# Mutating a minibinder against a Weissella Xre family regulator

The site on this Xre family transcriptional regulator from Weissella is largely helical, with aromatic and aliphatic side chains lying beside charged ones. A binder has to cover the nonpolar surface without stranding a charge away from water or a partner. All structures and binding effects here come from computation, not measurement.

Target sequence: MARTWNEITADYRSNANPETMLIVDALTELVVRRIDLGLTQAEVAKRANVPQSTIARIESLNKGLPSLKSLVKYANAVEIDLRLALIPFEDEAKN

Starting design, an 89-residue minibinder: DFLEFINDLKDAVTNGDIPKSFTRREIIYLIFYMKGFGEESDIKDAIELLKAIFKRFPELTEELREDAEKTGDELLLDIFELIAEALDQ

The predicted pose of the binder on its target:
């Protein structure tokens, strides 16, 4: 049963713990943005007015999921306006 | 589970069932997925997947290495230290 990369990731995402998946998605985009800007963790920390160890901890995920407050600080430091979207589940059977 | 996810992805890489525009975003996504859902006992299998990806996409590997060195990204640099010997560049 040879599924594509996109099919595999979509399937596992739909069954994953939603809190963890949300953080994984957010950190992916935030770190991609940091790298695109050519910023180090120390430079992000300076912009966010936090210790570098705070940024390192957010990116490590080994102390649990970062708080929303921490993610907003990180996002602002990499010039992303972090927004929350509420998307209803859709019923594809139109009955 | 996490190990099934890793093995399914490794099979897709081996079979060439991967996106045509495979970029550093996918590598960073995988790294955070491993950190969010994996355990220390899963690190070996996660590294084997990364080796398969880097062997399949050597130009992406070099680009990501350069980005990591330029930005001082400790996570990416540590991962490259673990698998650099296995990469045929």

The binder's first helix and following loop gather around target Trp5, Ile8 and Tyr12, while its second helix lies along the target from Thr20 to Asp36. Each step mutates the working design, the best binder so far.

## Step 1: L9K, E26V, T71G

Predicted affinity following L9K, E26V and T71G turns out much lower. Binder Leu9, in helix 1, rests against target Trp5 and Ile8, but lysine makes no lasting contact. Val26 loses a faint touch on Trp5, and Gly71 leaves target Gly38 and Leu39, only grazing Gln41, Gln52 and Ala56 as the pose shifts. Losing nonpolar cover at separate sites may explain the drop. The starting design stays.

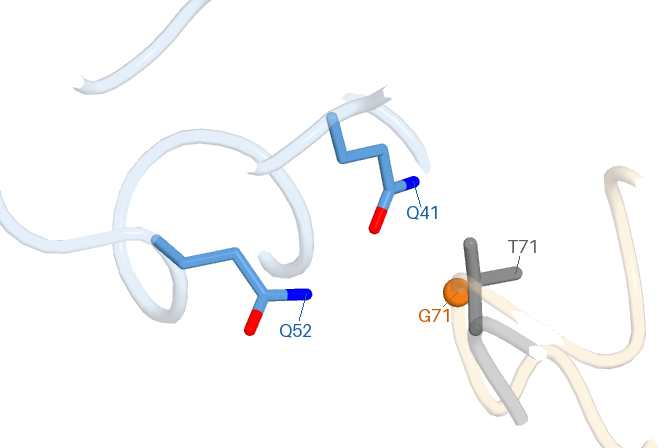
T71G near target Gln41 and Gln52, with the old binder laid onto the new pose, the old side chain gray, the new residue orange and target residues blue. Here and below, any dashes link polar atoms that lie close in one sampled model; only those that persist from model to model count as bonds in the text.

## Step 2: Y29R, F32I, F37Y

When introduced together, Y29R, F32I and F37Y are predicted to impair binding. In helix 2, Arg29 trades target Met21 and Val24 for Thr28 and a salt bridge to Glu29. The smaller Ile32 no longer reaches target Glu59, and Tyr37 exchanges target Ala16 for Val24. This step cannot separate their effects, and none is kept.

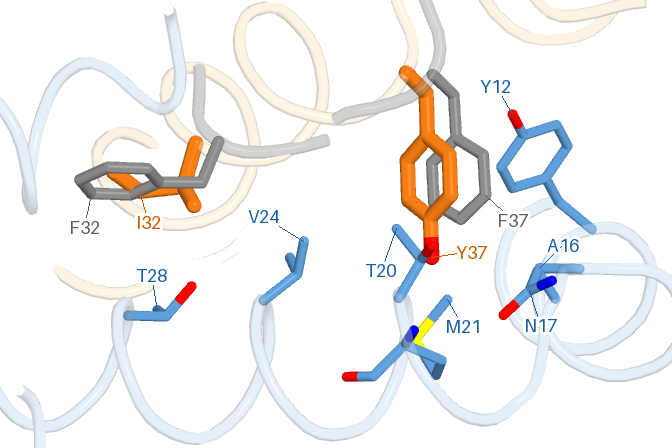
F32I and F37Y with target Tyr12, Ala16, Thr20, Met21, Val24 and Thr28.

## Step 3: D1N, L9M, I28V

The binder with D1N, L9M and I28V should bind about as avidly as the working design. Asn1 skims target Tyr12 as aspartate did. Met9 keeps target Trp5 and Ile8 and adds Thr9, while Val28 retains target Thr28, Val31 and Val32. The swaps appear to preserve the nonpolar fit, and the working design is unchanged.

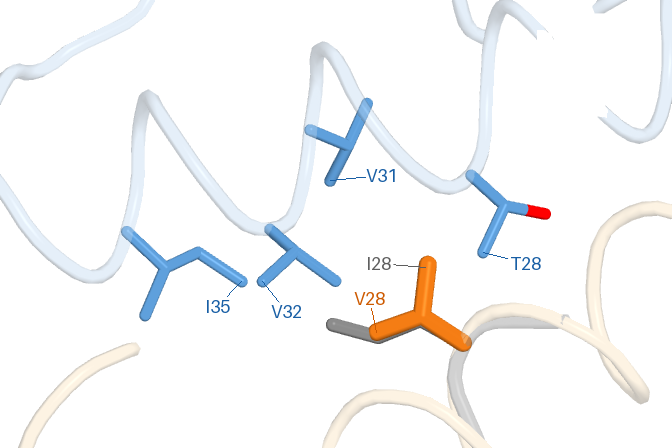
I28V with target Thr28, Val31, Val32 and Ile35.

## Step 4: Y29R

Y29R alone is predicted to stabilize the complex. Binder residue 29 leaves target Met21 and Val24, lies against Thr28 and forms salt bridges with Asp25 and Glu29. Binder Tyr33 also gains a hydrogen bond to target Arg13. Pairing with the acidic patch seems to outweigh having the positive Arg13 close to the new arginine. This suggests that the loss in step 2 came from F32I, F37Y or both. Y29R joins the working design.

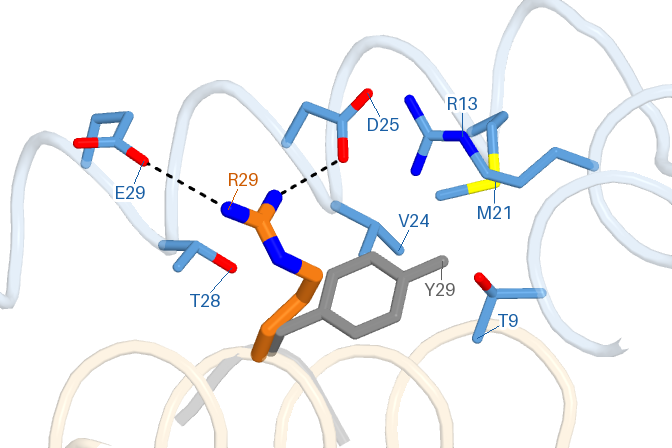
Y29R with target Arg13, Met21, Val24, Asp25, Thr28 and Glu29.

## Step 5: L9F

Computed affinity following L9F turns out lower. Phenylalanine meets the same target Trp5 and Ile8, but binder Asp8, Val13 and Asp17 lose packing against target Ile8, Trp5 and Thr4, respectively. The rigid ring may crowd a space that accommodates leucine or flexible methionine. Leu9 stays.

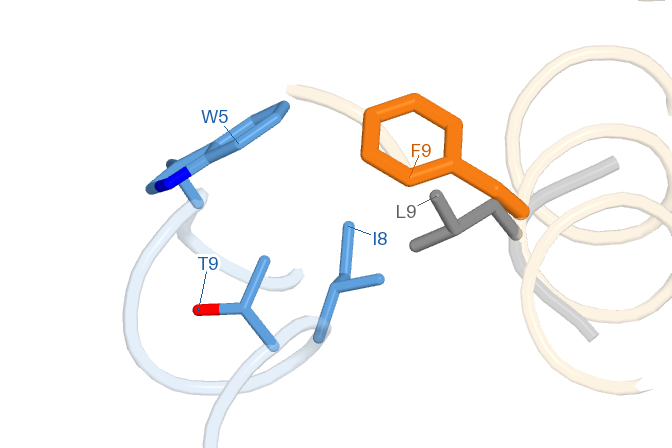
L9F with target Trp5, Ile8 and Thr9.

## Step 6: I28L, R29Y

In this binder, I28L and R29Y are expected to impair binding. Leu28 shifts from target Thr28 toward Ile35. Tyr29 returns to target Met21 and Val24, giving up the salt bridges to Asp25 and Glu29. Undoing step 4 could account for the loss, so leucine's own effect is unresolved. Both are dropped.

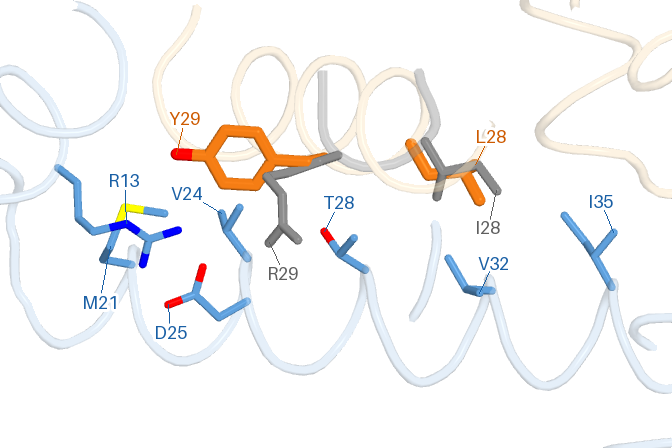
R29Y and I28L with target Met21, Val24, Asp25, Thr28, Val32 and Ile35.

## Step 7: F5R, V13A, F37M

The binder with F5R, V13A and F37M should bind far less avidly than the working design. Binder Phe5 had covered target Ile8, Thr9 and Tyr12, Val13 had met Trp5, and Phe37 had spanned Tyr12 to Val24. The mutant cannot be placed reliably, so its contacts are unknown. Stripping rings and adding charge at a nonpolar face is a plausible cause. The set is discarded.

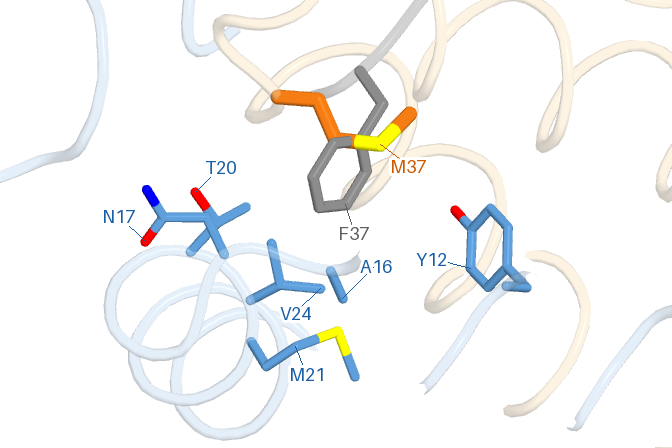
F37M with target Tyr12, Ala16, Thr20, Met21 and Val24.

## Step 8: R24K, K35L, L75I

R24K, K35L and L75I together stabilize the modelled complex. In helix 2, Lys24 preserves the salt bridge to target Asp36, and Leu35 sits against target Ser60 and Leu61 as lysine did. Ile75, in helix 5, loses a marginal contact with target Val31. Leucine may be easier to bury beside Leu61 than a charged side chain, though its contribution is not isolated. All are carried forward.

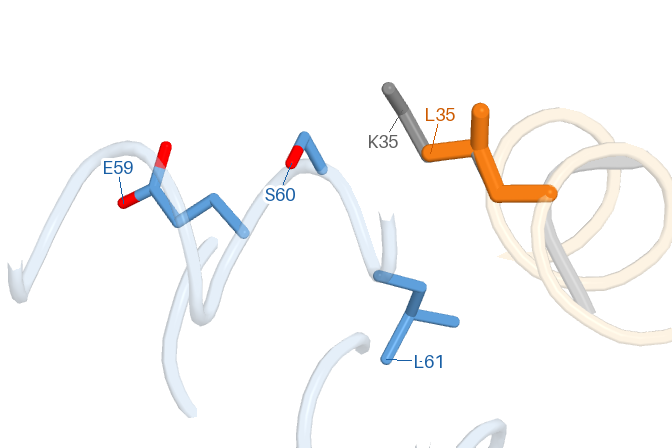
K35L with target Glu59, Ser60 and Leu61.

## Step 9: D1W

Predicted affinity following D1W turns out much lower. The binder's terminal aspartate only brushes target Tyr12, whereas tryptophan lies against Tyr12 and Ala16. Binder Tyr33 and Phe37 meanwhile lose Tyr12. The indole may compete with helix 2 for this surface, although that hardly explains so large a drop. Asp1 stays.

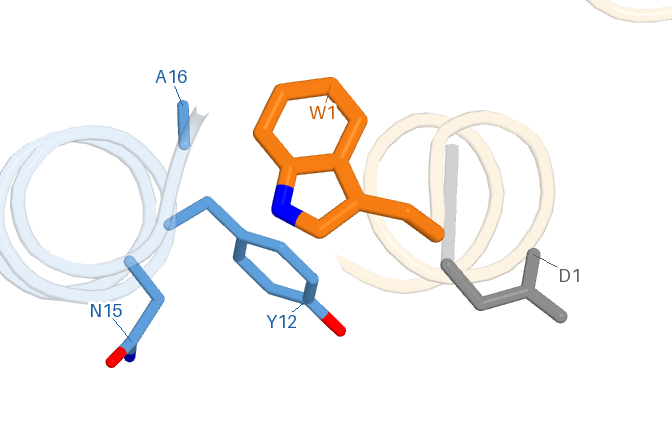
D1W with target Tyr12, Asn15 and Ala16.

## Step 10: D17N, F32L, T71V

When introduced, D17N, F32L and T71V are predicted to impair binding. Loop residue Asn17 keeps the backbone hydrogen bond to target Trp5, and Val71 keeps target Gly38 and Leu39. Leu32 holds target Leu27 and Thr28 but loses Val24, Val31 and Glu59, making the missing ring the likeliest cause. None is kept.

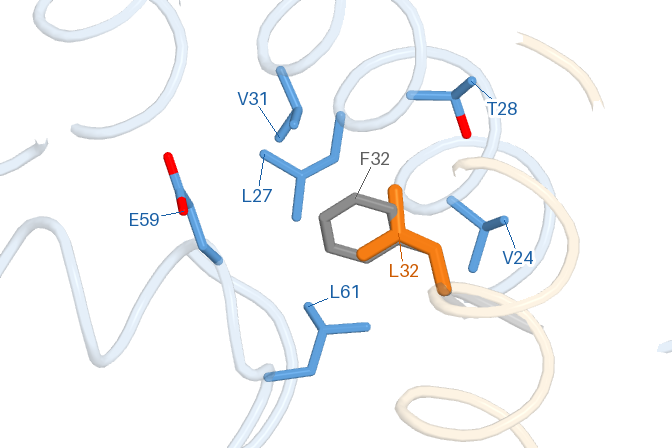
F32L with target Val24, Leu27, Thr28, Val31 and Glu59.

## Step 11: F22H, T71Q

The binder with F22H and T71Q should bind far less avidly than the working design. The more polar His22 loses phenylalanine's contact with target Trp5, and binder Asp17 loses its backbone hydrogen bond there. Gln71 moves from target Gly38 and Leu39 to Thr40 and Gln41, hydrogen bonding to the latter's backbone. That bond apparently cannot offset the losses, and both mutations are dropped.

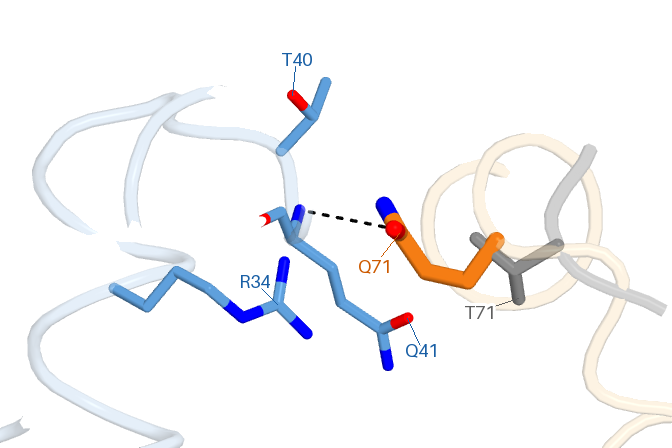
T71Q with target Arg34, Thr40 and Gln41, the old binder laid onto the new pose.

## Step 12: V13I, F37P

V13I and F37P are predicted to destabilize the complex sharply. Ile13 still meets target Trp5. Pro37 retains target Tyr12, Thr20 and Met21 but loses Ala16 and Val24. Proline offers less surface and no backbone NH, so it may also disturb the end of helix 2. The working design stands.

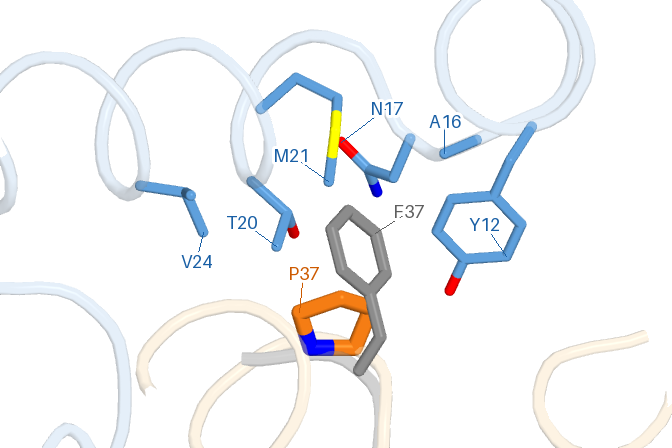
F37P with target Tyr12, Ala16, Thr20, Met21 and Val24.

## Step 13: G36A, L87E

Modelled affinity following G36A and L87E turns out higher. Ala36, like glycine, only grazes target Thr20, Val24 and Leu61, and residue 87 in helix 5 stays off the interface. The contacts do not explain the gain, though alanine's greater helix propensity could steady helix 2. Both join the working design.

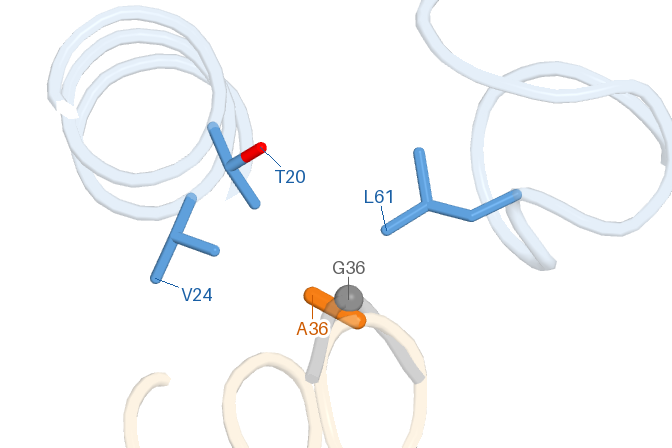
G36A with target Thr20, Val24 and Leu61.

## Step 14: V13L, Y33I, L35N

In this binder, V13L, Y33I and L35N are expected to impair binding severely. Leu13 has only a slight hold on target Trp5, as does Asn35 on target Ser60. Ile33 keeps target Met21 but loses Val24 and Arg13, having no hydroxyl for the hydrogen bond. The loosening at each site probably adds up, and the set is discarded.

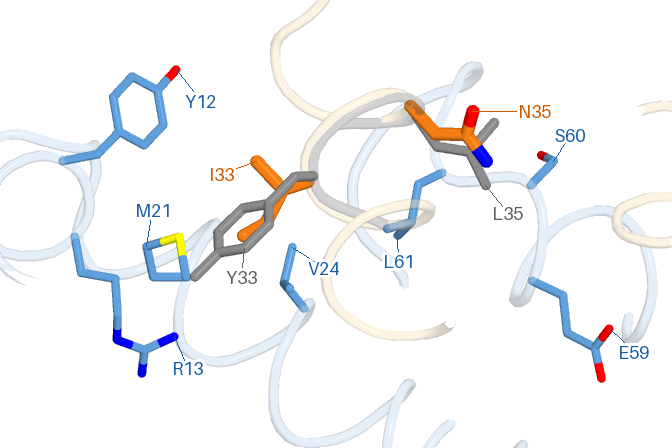
Y33I and L35N with target Arg13, Met21, Val24, Ser60 and Leu61.

## Step 15: F32L, D67E

The binder with F32L and D67E should bind less avidly than the working design. Glu67, in helix 4, remains against target Ile35 and near the like charge of Asp36. Leu32 again loses target Val24, Val31 and Glu59. The repeat with a different companion mutation strengthens the case for phenylalanine. Neither is kept.

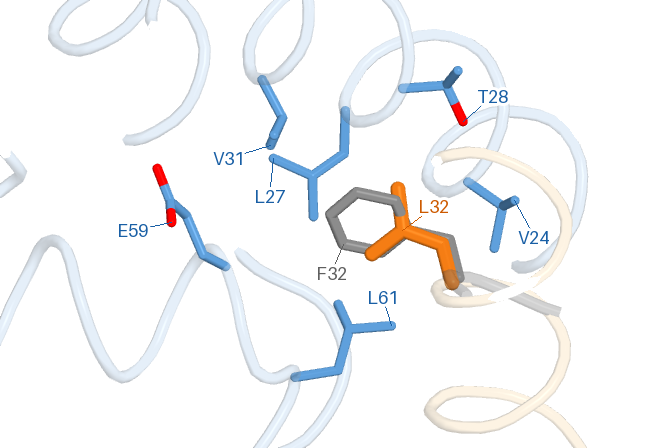
F32L with target Val24, Leu27, Thr28, Val31, Glu59 and Leu61.

## Step 16: N7K, E40P, R56Q

N7K, E40P and R56Q leave the modelled complex about as stable as before. These positions in helices 1 and 3 make no lasting target contact before or after, which probably explains the tolerance. The working design stays.

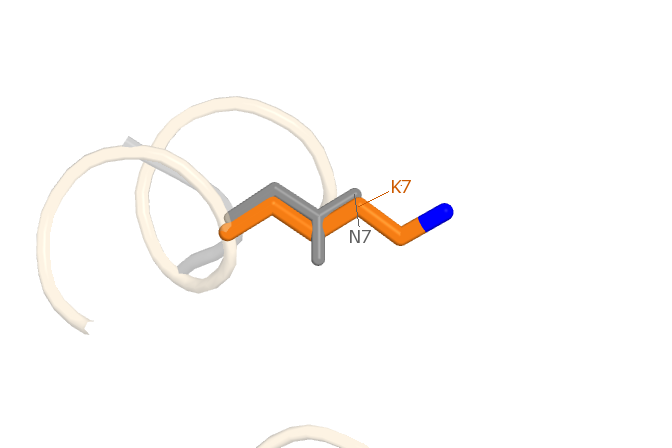
N7K, with no target residue close enough to draw.

## Step 17: T71H

Predicted affinity following T71H turns out lower. In helix 4, histidine keeps target Gly38 but loses Leu39. Threonine and valine both reach these loop residues, suggesting that a compact, branched side chain fits best. Thr71 stays.

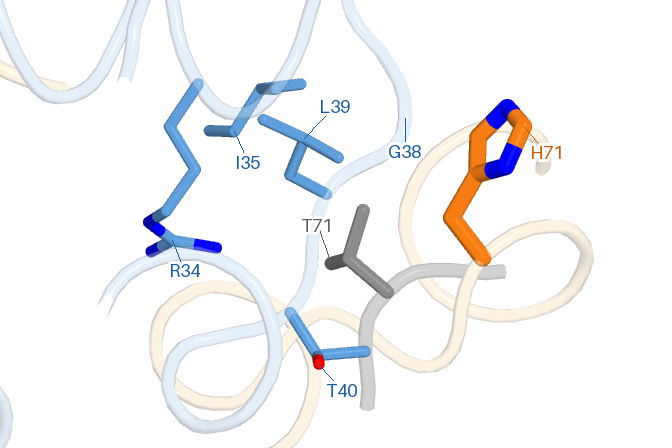
T71H with target Arg34, Ile35, Gly38, Leu39 and Thr40.

## What this target wants from a binder

The best design carries R24K, Y29R, K35L, G36A, L75I and L87E. It is predicted to bind far better than the start, with a confidently modelled interface.

Final sequence: DFLEFINDLKDAVTNGDIPKSFTKREIIRLIFYMLAFGEESDIKDAIELLKAIFKRFPELTEELREDAEKTGDEILLDIFELIAEAEDQ

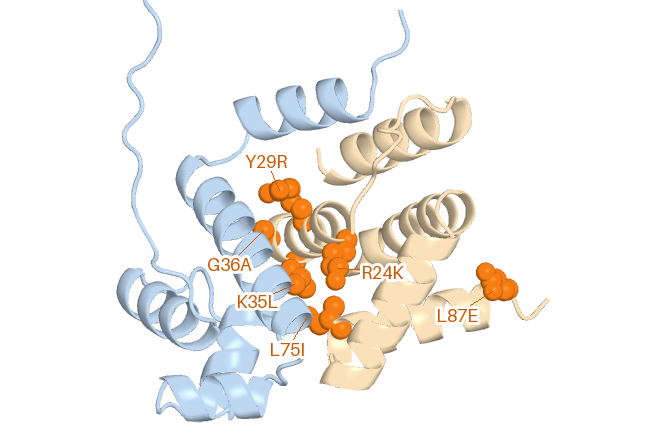
The final complex, with the target pale blue, the binder pale orange and side chains that differ from the start as orange spheres.

The predictions favor a nonpolar enclosure for target Trp5, built from binder Leu9, Val13, Ile18, Pro19, Phe22 and Ile53 and backed by the backbone hydrogen bond from residue 17. Binder Phe5 covers the adjacent target Ile8 and Tyr12. Along helix 2, they favor a branched aliphatic residue at 28 and aromatics at 32, 33 and 37, although those rings were only replaced in combination with other mutations.

Positive charge suits the target's acids. Binder Arg29, facing Asp25 and Glu29, is the only gain traced to a single mutation, while binder Arg25 and Lys24 pair with target Glu29 and Asp36. Leu35 and Ala36 belong to favorable sets, and compact Thr71 suits the target's Gly38 and Leu39 loop.

The predictions argue against bulky rings at binder positions 1, 9 and 71. Less directly, they disfavor polar replacements around target Trp5 and smaller side chains in place of the helix 2 aromatics.